# Substitutions in a nanobody designed against FliW

The target is FliW, a flagellar assembly factor from bacteria of the order Bacillales; the sequence used may cover only one domain.

Target sequence: MEEGNTVSATTSVYHFEQGIPGFEHLHHFVFSDLEQELPIKLMQSVDDQEISLLIVNPFFFYPEYEWELSDSAKQELQIQTEQDIEIWSILTMATEPSEATINLLAPLVLNPNQMTGKQLILHDSTYSSRAPLNRT

The site is largely hydrophobic. It takes in the target's strand residue Leu54, helical residues Phe60 and Phe61, and loop residues including Leu34, Leu38, Met93, Pro97 and Leu133, with polar Glu35, Ser98 and Asn134 alongside.

The binder is a nanobody of 118 residues, numbered sequentially along the chain rather than by an antibody convention.

Starting sequence: QVQLVESGGGLVQPGGSLRLSCVDSRSTFGSILDNWYRQAPGKERELVAALLVEIILGYADSVKGRFTISRDNAKNTVYLQMRDLKPEDTAVYYCNLIYGEFIPSNPWGQGTQVTVSS

The two are predicted to dock like this:
């Protein structure tokens, strides 16, 4: 049996050195799939169990979504190749379900190889912080 | 406490149709992620269909083209329309509804039995 040689305790805790806007004091987050292979995850604070956010793969909803990651952000997140990059957007519900939005202005950038993350603000873009989830 | 009620199951012949319903009587607002699962005897529960708000995220390969997930927000009801039913669709069907950042600790109801046999 190889279980003793191949099994280790693996933590998927991501470090957000500056937290995220509005929660700058929360530095450790875990990300879990709500369902296998769906473009949606739960982002939960390890530091405050009452803080949870729904996040979606923005490219599933906006295939044209595109922006350039700055050299300073790459250095901070220890990004060297495209395999070091995951992009997610925070989902916000509205009273009317058809008015749900995703934050394309301030994406979450994760490095799954270094377990680092940051919420960027795309200051000079025309992307909305409240882009409609349902584009029809 | 989650109070999901699945209904609409029954005994049907191959090629038949059924429409399953899922209601959460506690909620006055719509869920954001609506899922249907099924569990056949001796098998693990599998995801059949997923709906994010008004966007269909996908279907299990075995049911594509035959099943349709939908939601009536006015009735706070999620549906699974099943057509061209086959014996391998026999299972207990469960819904699972997620509301914003709230994730219930016990997301399952009793389910509704679908039996497809000649």
């Amino acid at each position: 049996m190889e279980e003793g040689n191949t099994v280790s305790a693996t933590t998927s805790v991501y470090h957000f050195e500056q937290g995220i806007p509005g929660f700058e004091h929360l530095h450790h987050f875990v990300f879990s799939d709500l369902e296998q292979e769906l473009p949606i995850k739960l982002m939960q604070s390890v530091d405050d169990q009452e803080i949870s956010l729904l996040i979606v793969n923005p490219f599933f909803f906006y295939p044209e979504y595109e922006w350039e990651l700055s050299d300073s952000a790459k250095q901070e997140l220890q990004i060297q190749t495209e395999q070091d990059i995951e992009i997610w957007s925070i989902l916000t519900m509205a009273t009317e379900p058809s008015e749900a939005t995703i934050n394309l202005l301030a994406p979450l950038v994760l490095n799954p190889n270094q377990m680092t993350g940051k919420q960027l603000i795309l200051h000079d873009s025309t992307y909305s912080s409240r882009a409609p989830l349902n584009r029809t | 406490q989650v109070q999901l009620v699945e209904s609409g199951g029954g005994l049907v012949q191959p090629g038949g149709s059924l429409r399953l319903s899922c209601v959460d009587s506690r909620s006055t607002f719509g869920s954001i992620l609506d899922n249907w699962y099924r569990q056949a005897p001796g098998k693990e529960r599998e995801l059949v269909a997923a709906l994010l708000v008004e966007i269909i995220l996908g279907y299990a390969d075995s049911v594509k083209g035959r099943f349709t997930i939908s939601r009536d927000n006015a009735k706070n009801t999620v549906y699974l329309q099943m057509r061209d039913l086959k014996p391998e669709d026999t299972a207990v069907y469960y819904c699972n509804l997620i509301y914003g950042e709230f994730i219930p600790s016990n997301p399952w109801g009793q389910g509704t039995q679908v039996t497809v046999s000649s």

All structures and changes in binding described here come from computation, not experiment. Every substitution is in the binder, and each variant is compared with the parent sequence, meaning the best design so far.

## Gly58Tyr/Pro104Phe

Neither Gly58 in CDR2 nor Pro104 in CDR3 has a steady contact with the target. Can both become aromatic without a predicted loss of binding?

Result: Yes, binding is predicted to improve, and this variant becomes the parent sequence. Tyr58 rests against the target's Glu37 and Leu38, while Phe104 finds no lasting partner. The binder's Leu33 and Leu57 reach the target's Ile40, though Leu33 leaves Leu34. A ring covering Leu38 is a plausible source of the gain, but the paired substitutions cannot be separated.

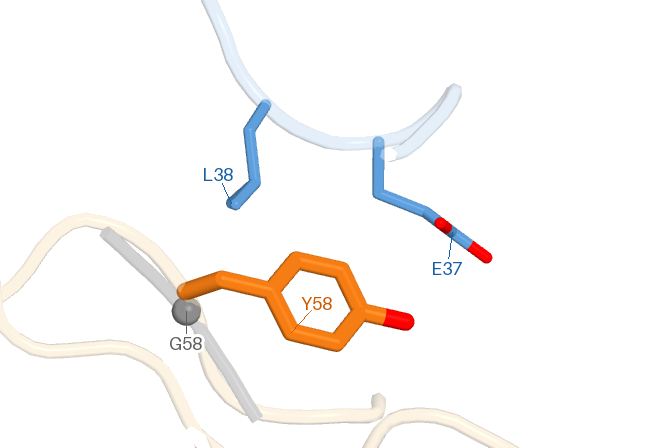
Gly58Tyr beside the target's Glu37 and Leu38, with the old side chain in gray, the new one in orange and target residues in blue. In every panel, a dashed line is a polar contact in that particular model; some don't hold up in repeat predictions, and the text doesn't count them.

## Leu52Ala/Ile56Val

In CDR2, Leu52 sits against the target's Ile40, Phe61 and Leu133, whereas Ile56 only grazes Phe60. Is shortening both expected to improve, impair or maintain binding?

Result: It likely impairs binding severely. The variant has no reliably modelled pose, so its contacts cannot be read. Alanine probably leaves a hollow among the hydrophobic residues around position 52, although this pair does not isolate that effect.

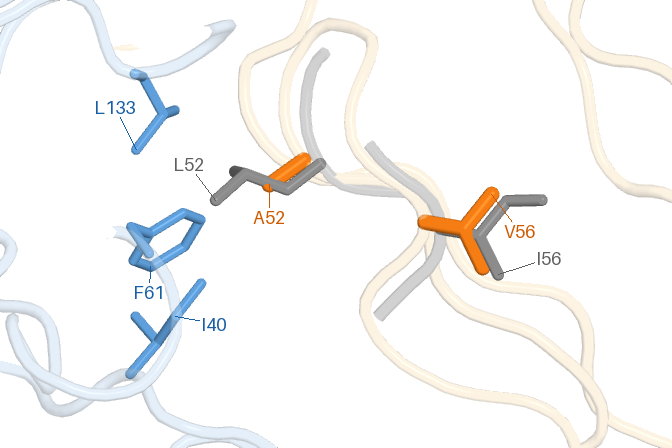
Leu52Ala/Ile56Val, shown with the target's Ile40, Phe61 and Leu133.

## Val53Phe

Val53 in CDR2 touches the target's Pro97 and Leu133. Does phenylalanine here give FliW a stronger predicted partner than the parent sequence?

Result: No, an equivalent one, and the parent stays. Phe53 keeps both partners and adds the target's Ala100, but the binder's Glu54 loses its hydrogen bond to Asn134. The extra packing and the lost bond may cancel.

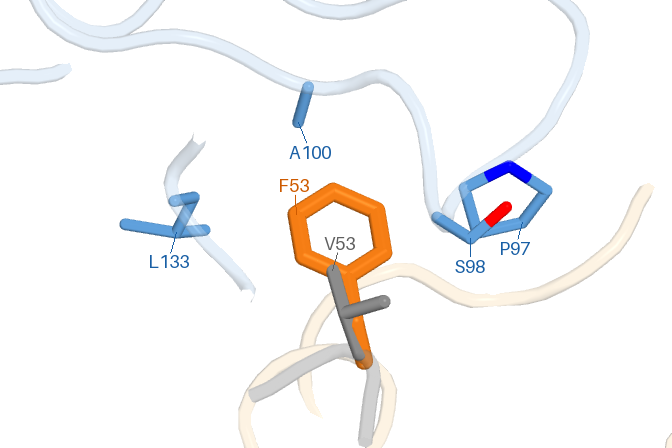
Val53Phe among the target's Pro97, Ser98, Ala100 and Leu133.

## Leu52Pro/Tyr58Lys

Leu52 contacts the target's Ile40, Phe61 and Leu133, and Tyr58 covers Glu37 and Leu38. True or false: proline and lysine at these positions are predicted to favor binding.

Result: False; they are predicted to disfavor it heavily, and no dependable pose emerges. Proline shortens the side chain and constrains the backbone, while lysine gives up the flat ring against Leu38. Either could be responsible.

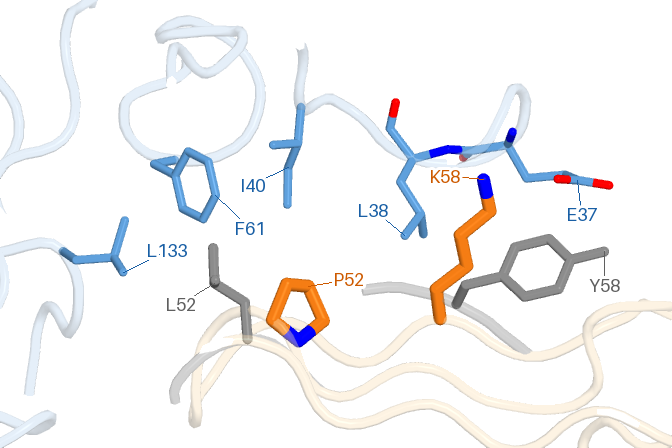
Leu52Pro/Tyr58Lys overlaid on the parent's pose, with the target's Glu37, Leu38, Ile40, Phe61 and Leu133.

## Phe29Pro/Ile56Val/Gly100Leu

Phe29 in CDR1 and Gly100 in CDR3 make no steady target contact, and Ile56 brushes the target's Phe60. Can these substitutions be made without an expected cost to binding?

Result: Yes, predicted binding improves, and all are carried forward. Leu100 reaches the target's Leu54, Pro29 has no stable contact, and Val56 still brushes Phe60. The binder's Phe104 now meets Leu42, Leu33 returns from Ile40 to Leu34, and Leu57 also leaves Ile40.

Added hydrophobic contact from CDR3 may explain the gain, though no substitution is isolated. Val56 is tolerated here, which points to Leu52Ala as the likelier culprit in their earlier pairing.

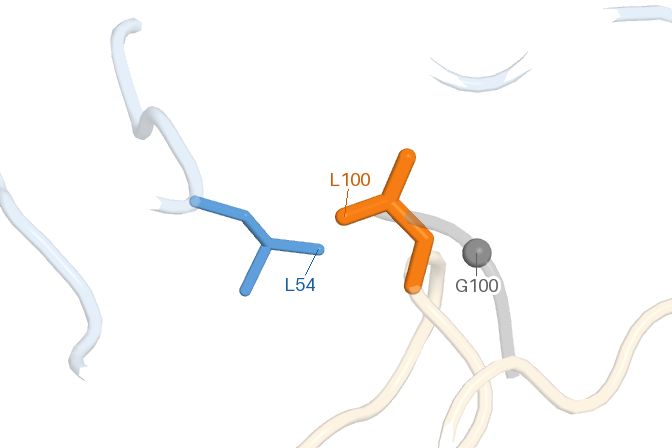
Gly100Leu near the target's Leu54, with the earlier binder overlaid on the new pose.

## Ile32Glu/Leu52Phe

Ile32 in CDR1 lies against the target's Leu54 and Met93, and Leu52 against Ile40, Phe61 and Leu133. Should the modelled binding improve, worsen or hold with glutamate and phenylalanine in their places?

Result: It likely holds, and the parent is retained. Glu32 keeps only Met93, and Phe52 trades Phe61 for Leu91. The binder's Leu33, Val53 and Phe104 also lose contact with Leu34, Met93 and Leu42, respectively. Position 52 seems to accept another large hydrophobic residue, though a gain from one substitution could mask a loss from the other.

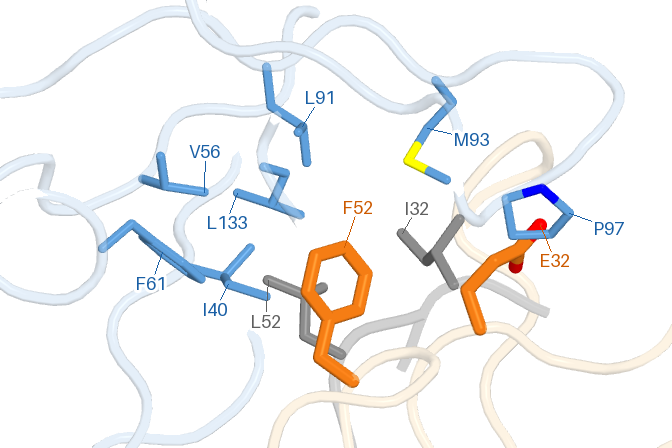
Ile32Glu/Leu52Phe with target residues including Ile40, Phe61, Leu91, Met93 and Leu133.

## Ile55Lys

Ile55 in CDR2 nestles against the target's Phe61, Leu133 and Asn134. Would lysine make the nanobody a stronger partner in the prediction?

Result: No, a weaker one. Lys55 retains only Phe61, and the binder's Leu100 loses the target's Leu54. A long, charged side chain probably fits this mostly nonpolar spot less well than a compact, branched one.

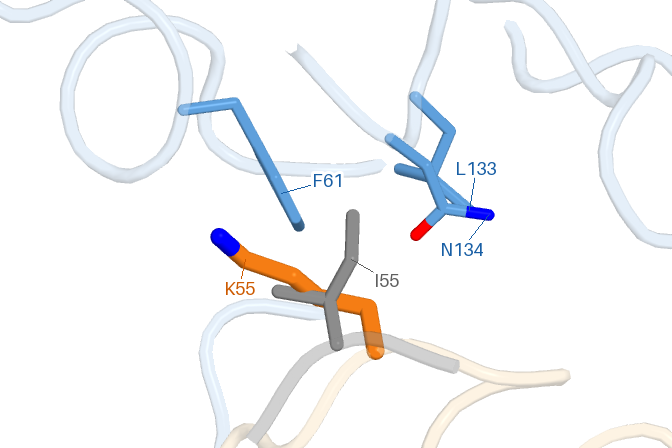
Ile55Lys beside the target's Phe61, Leu133 and Asn134.

## Ala50Ile/Tyr58Lys

Ala50 in CDR2 touches the target's Leu38, as does Tyr58, which also meets Glu37. True or false: isoleucine and lysine here would favor computed binding.

Result: False; computed binding falls sharply. Ile50 still touches Leu38, but Lys58 merely skims Glu37, and the binder's Leu33, Leu47 and Leu57 all lose Leu38. Crowding by isoleucine, loss of the ring, or both may break up this cluster. Offering a positive charge to Glu37 does not rescue the variant.

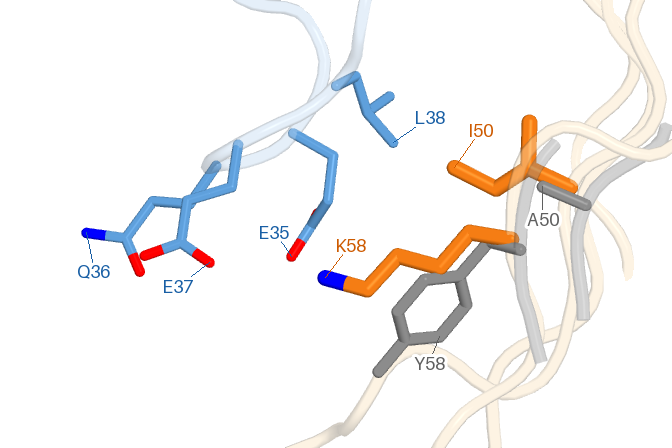
Ala50Ile/Tyr58Lys next to the target's Glu35, Gln36, Glu37 and Leu38.

## Glu54His

In this parent, the binder's Glu54 in CDR2 only lightly touches the target's Ser98 and Asn134. Is histidine a safe replacement as far as predicted binding goes?

Result: No, binding likely drops. His54 makes fuller contact with both residues, so the contacts do not explain the loss. Glutamate's charge or its ability to accept a hydrogen bond from Asn134 may matter more than closer packing.

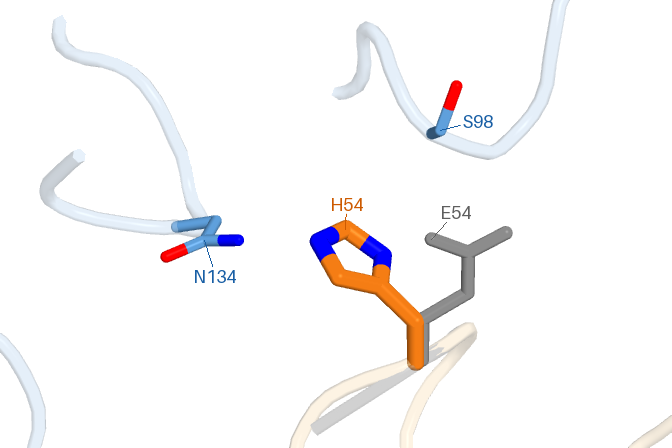
Glu54His beside the target's Ser98 and Asn134.

## Leu57Phe/Tyr58His

Leu57 in CDR2 spans the target's Leu38, Pro39, Phe60 and Phe61, with Tyr58 next door on Glu37 and Leu38. Is this pair expected to improve, impair or maintain binding?

Result: It likely maintains binding, and the parent stays. The pose shifts, leaving Phe57 without a steady contact and His58 touching only Glu37. The binder's Leu47 loses Leu38, and Leu52 exchanges Phe61 and Leu133 for Pro39. Meanwhile Glu54 gains Pro97 and Ile55 gains Ser98, which may compensate.

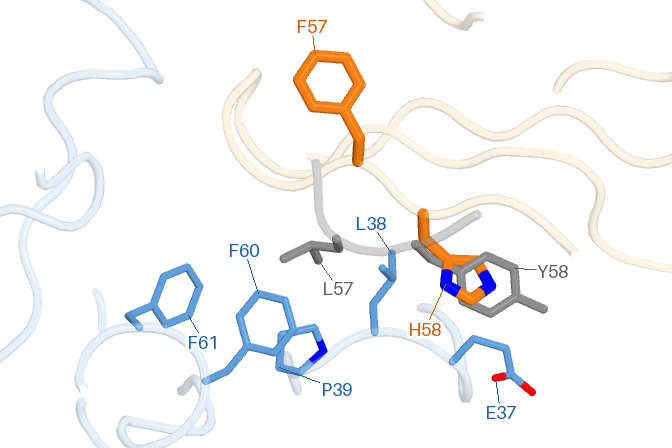
Leu57Phe/Tyr58His with the target's Glu37, Leu38, Pro39, Phe60 and Phe61.

## Leu57Met

Here Leu57 alone changes, starting from its contacts with the target's Leu38, Pro39, Phe60 and Phe61. Does methionine yield a stronger predicted partner?

Result: No, a comparable one, so leucine remains. Met57 keeps all those partners except Leu38. The binder's Glu54 gains Pro97 and Phe104 gains Val7, while Leu33 loses Leu34 and Leu52 loses Leu133. A flexible hydrophobic chain appears to do much the same job as leucine.

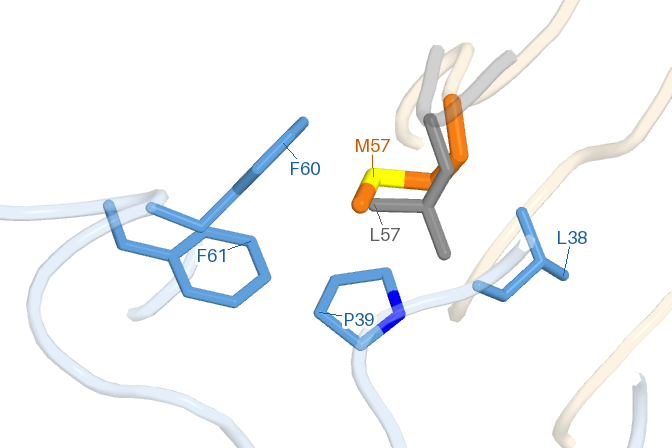
Leu57Met beside the target's Leu38, Pro39, Phe60 and Phe61.

## Ile55Val

Ile55 contacts the target's Phe61, Leu133 and Asn134. True or false: trimming it to valine is predicted to favor binding.

Result: True, and Val55 joins the parent sequence. It keeps the same partners, and the neighboring Glu54 gains the target's Pro97. Valine preserves the branched, nonpolar character that lysine lacks, and its smaller size may let the loop settle closer.

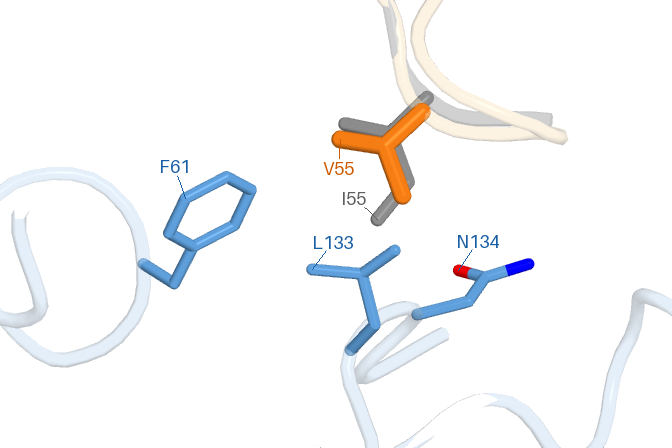
Ile55Val beside the target's Phe61, Leu133 and Asn134.

## Ile32Phe/Ser105Asn

Ile32 touches the target's Leu54 and Met93, while Ser105 in CDR3 grazes Glu2. Can both be replaced without weakening the modelled binding?

Result: Yes, binding is expected to improve, and both substitutions are kept. Phe32 holds Leu54 and Met93 and extends to Leu34, while the binder's Leu100 moves from Leu54 to Met93. Asn105 has no steady contact. The ring bridging this hydrophobic patch is the likelier cause, though it is not tested alone.

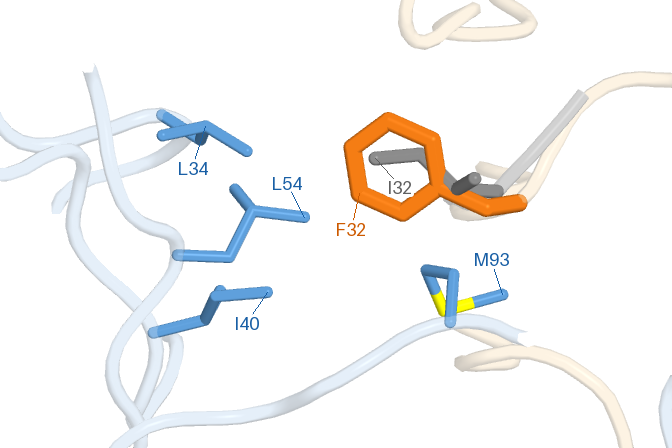
Ile32Phe among the target's Leu34, Ile40, Leu54 and Met93.

## Phe32Trp/Ile103Met

Phe32 spans the target's Leu34, Leu54 and Met93, and Ile103 in CDR3 lies against Leu34 and Leu42. Are tryptophan and methionine predicted to improve, impair or maintain binding?

Result: They likely impair it. Trp32 keeps only Met93, and Met103 has just a glancing contact with Leu42. Both positions lose Leu34, so the larger ring, the unbranched chain or both may fit this patch poorly.

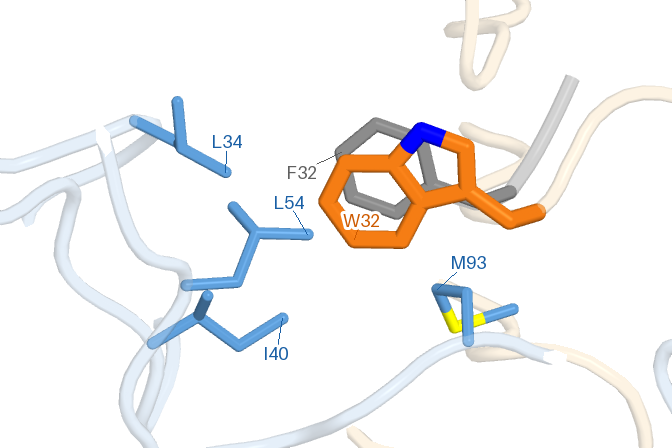
Phe32Trp with the target's Leu34, Ile40, Leu54 and Met93.

## Phe32Val/Ile103Leu

The parent's Phe32 and Ile103 share the target's Leu34, with the former also on Leu54 and Met93 and the latter on Leu42. Do valine and leucine give FliW a stronger computed partner?

Result: No, a weaker one. Val32 touches only Met93 and Leu103 only Leu42. The binder's Leu100 shifts from Met93 back to Leu54, Leu52 loses Leu91, and Tyr58 loses Glu37. Again both substituted positions let go of Leu34, which suggests that shape matters as well as hydrophobicity, although the blame cannot be divided.

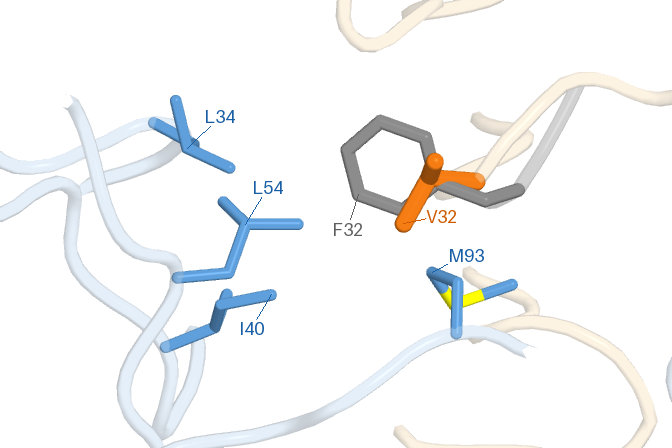
Phe32Val with the target's Leu34, Ile40, Leu54 and Met93.

## Val53Leu/Tyr58Ile

Val53 contacts the target's Met93, Pro97 and Leu133, and Tyr58 covers Glu37 and Leu38. True or false: leucine and isoleucine here are predicted to favor binding.

Result: False; predicted binding is far weaker, and the pose moves. Leu53 swaps Leu133 for Leu91, and Ile58 leaves Glu37 to lie on Leu38, Pro39 and Phe60. The binder's Val55 gains Ser98 and Val56 gains Phe61, but Leu52 loses Ile40, Phe61 and Leu91. Since position 53 tolerates phenylalanine, losing the ring at 58 is the more suspect change, though it is not isolated.

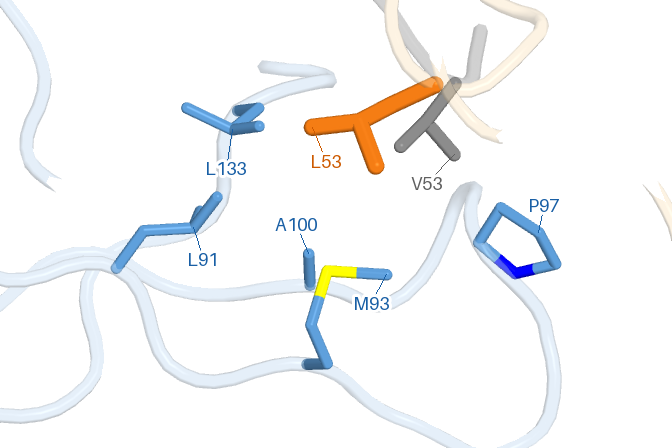
Val53Leu among the target's Leu91, Met93, Pro97, Ala100 and Leu133.

## What FliW wants from a binder

The best design is the Ile32Phe/Ser105Asn variant, which also carries Phe29Pro, Ile55Val, Ile56Val, Gly58Tyr, Gly100Leu and Pro104Phe. It is predicted to bind far better than the starting sequence, with a confidently modelled interface.

Final sequence: QVQLVESGGGLVQPGGSLRLSCVDSRSTPGSFLDNWYRQAPGKERELVAALLVEVVLYYADSVKGRFTISRDNAKNTVYLQMRDLKPEDTAVYYCNLIYLEFIFNNPWGQGTQVTVSS

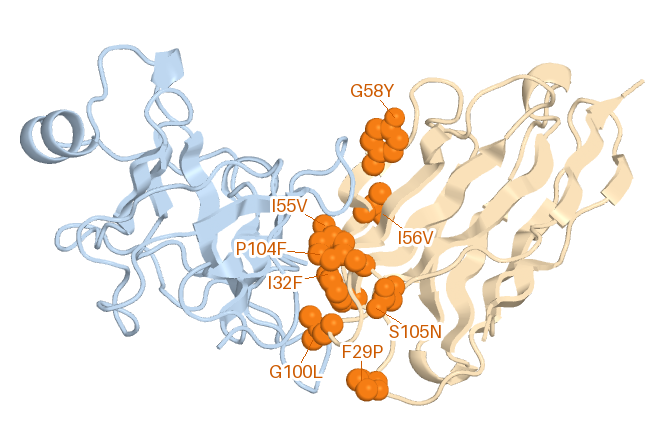
The final complex, with the target in pale blue, the binder in pale orange and side chains that differ from the start as orange spheres.

The predictions favor a hydrophobic interface centered on CDR2. Position 52 suits a large nonpolar side chain against the target's Ile40, Phe61, Leu91 and Leu133, and position 55 prefers valine to isoleucine or lysine. Position 53 accepts valine or phenylalanine, and position 57 leucine or methionine. Around the target's Leu38, the favored combination is a small Ala50 and an aromatic residue at 58, preferably tyrosine.

On the patch formed by the target's Leu34, Leu42, Leu54 and Met93, the predictions favor Phe32 together with Leu100, Ile103 and Phe104, although their separate contributions are unresolved. Modelled hydrogen bonds from the binder's Glu54 to Asn134 and its framework Tyr37 to Glu35 complete the interface.

The predictions argue against lysine at 55 and histidine at 54. With less certainty, because the substitutions come in pairs, they also argue against alanine or proline at 52, more bulk at 50, lysine or isoleucine at 58, and changes at 32 and 103 that give up the target's Leu34.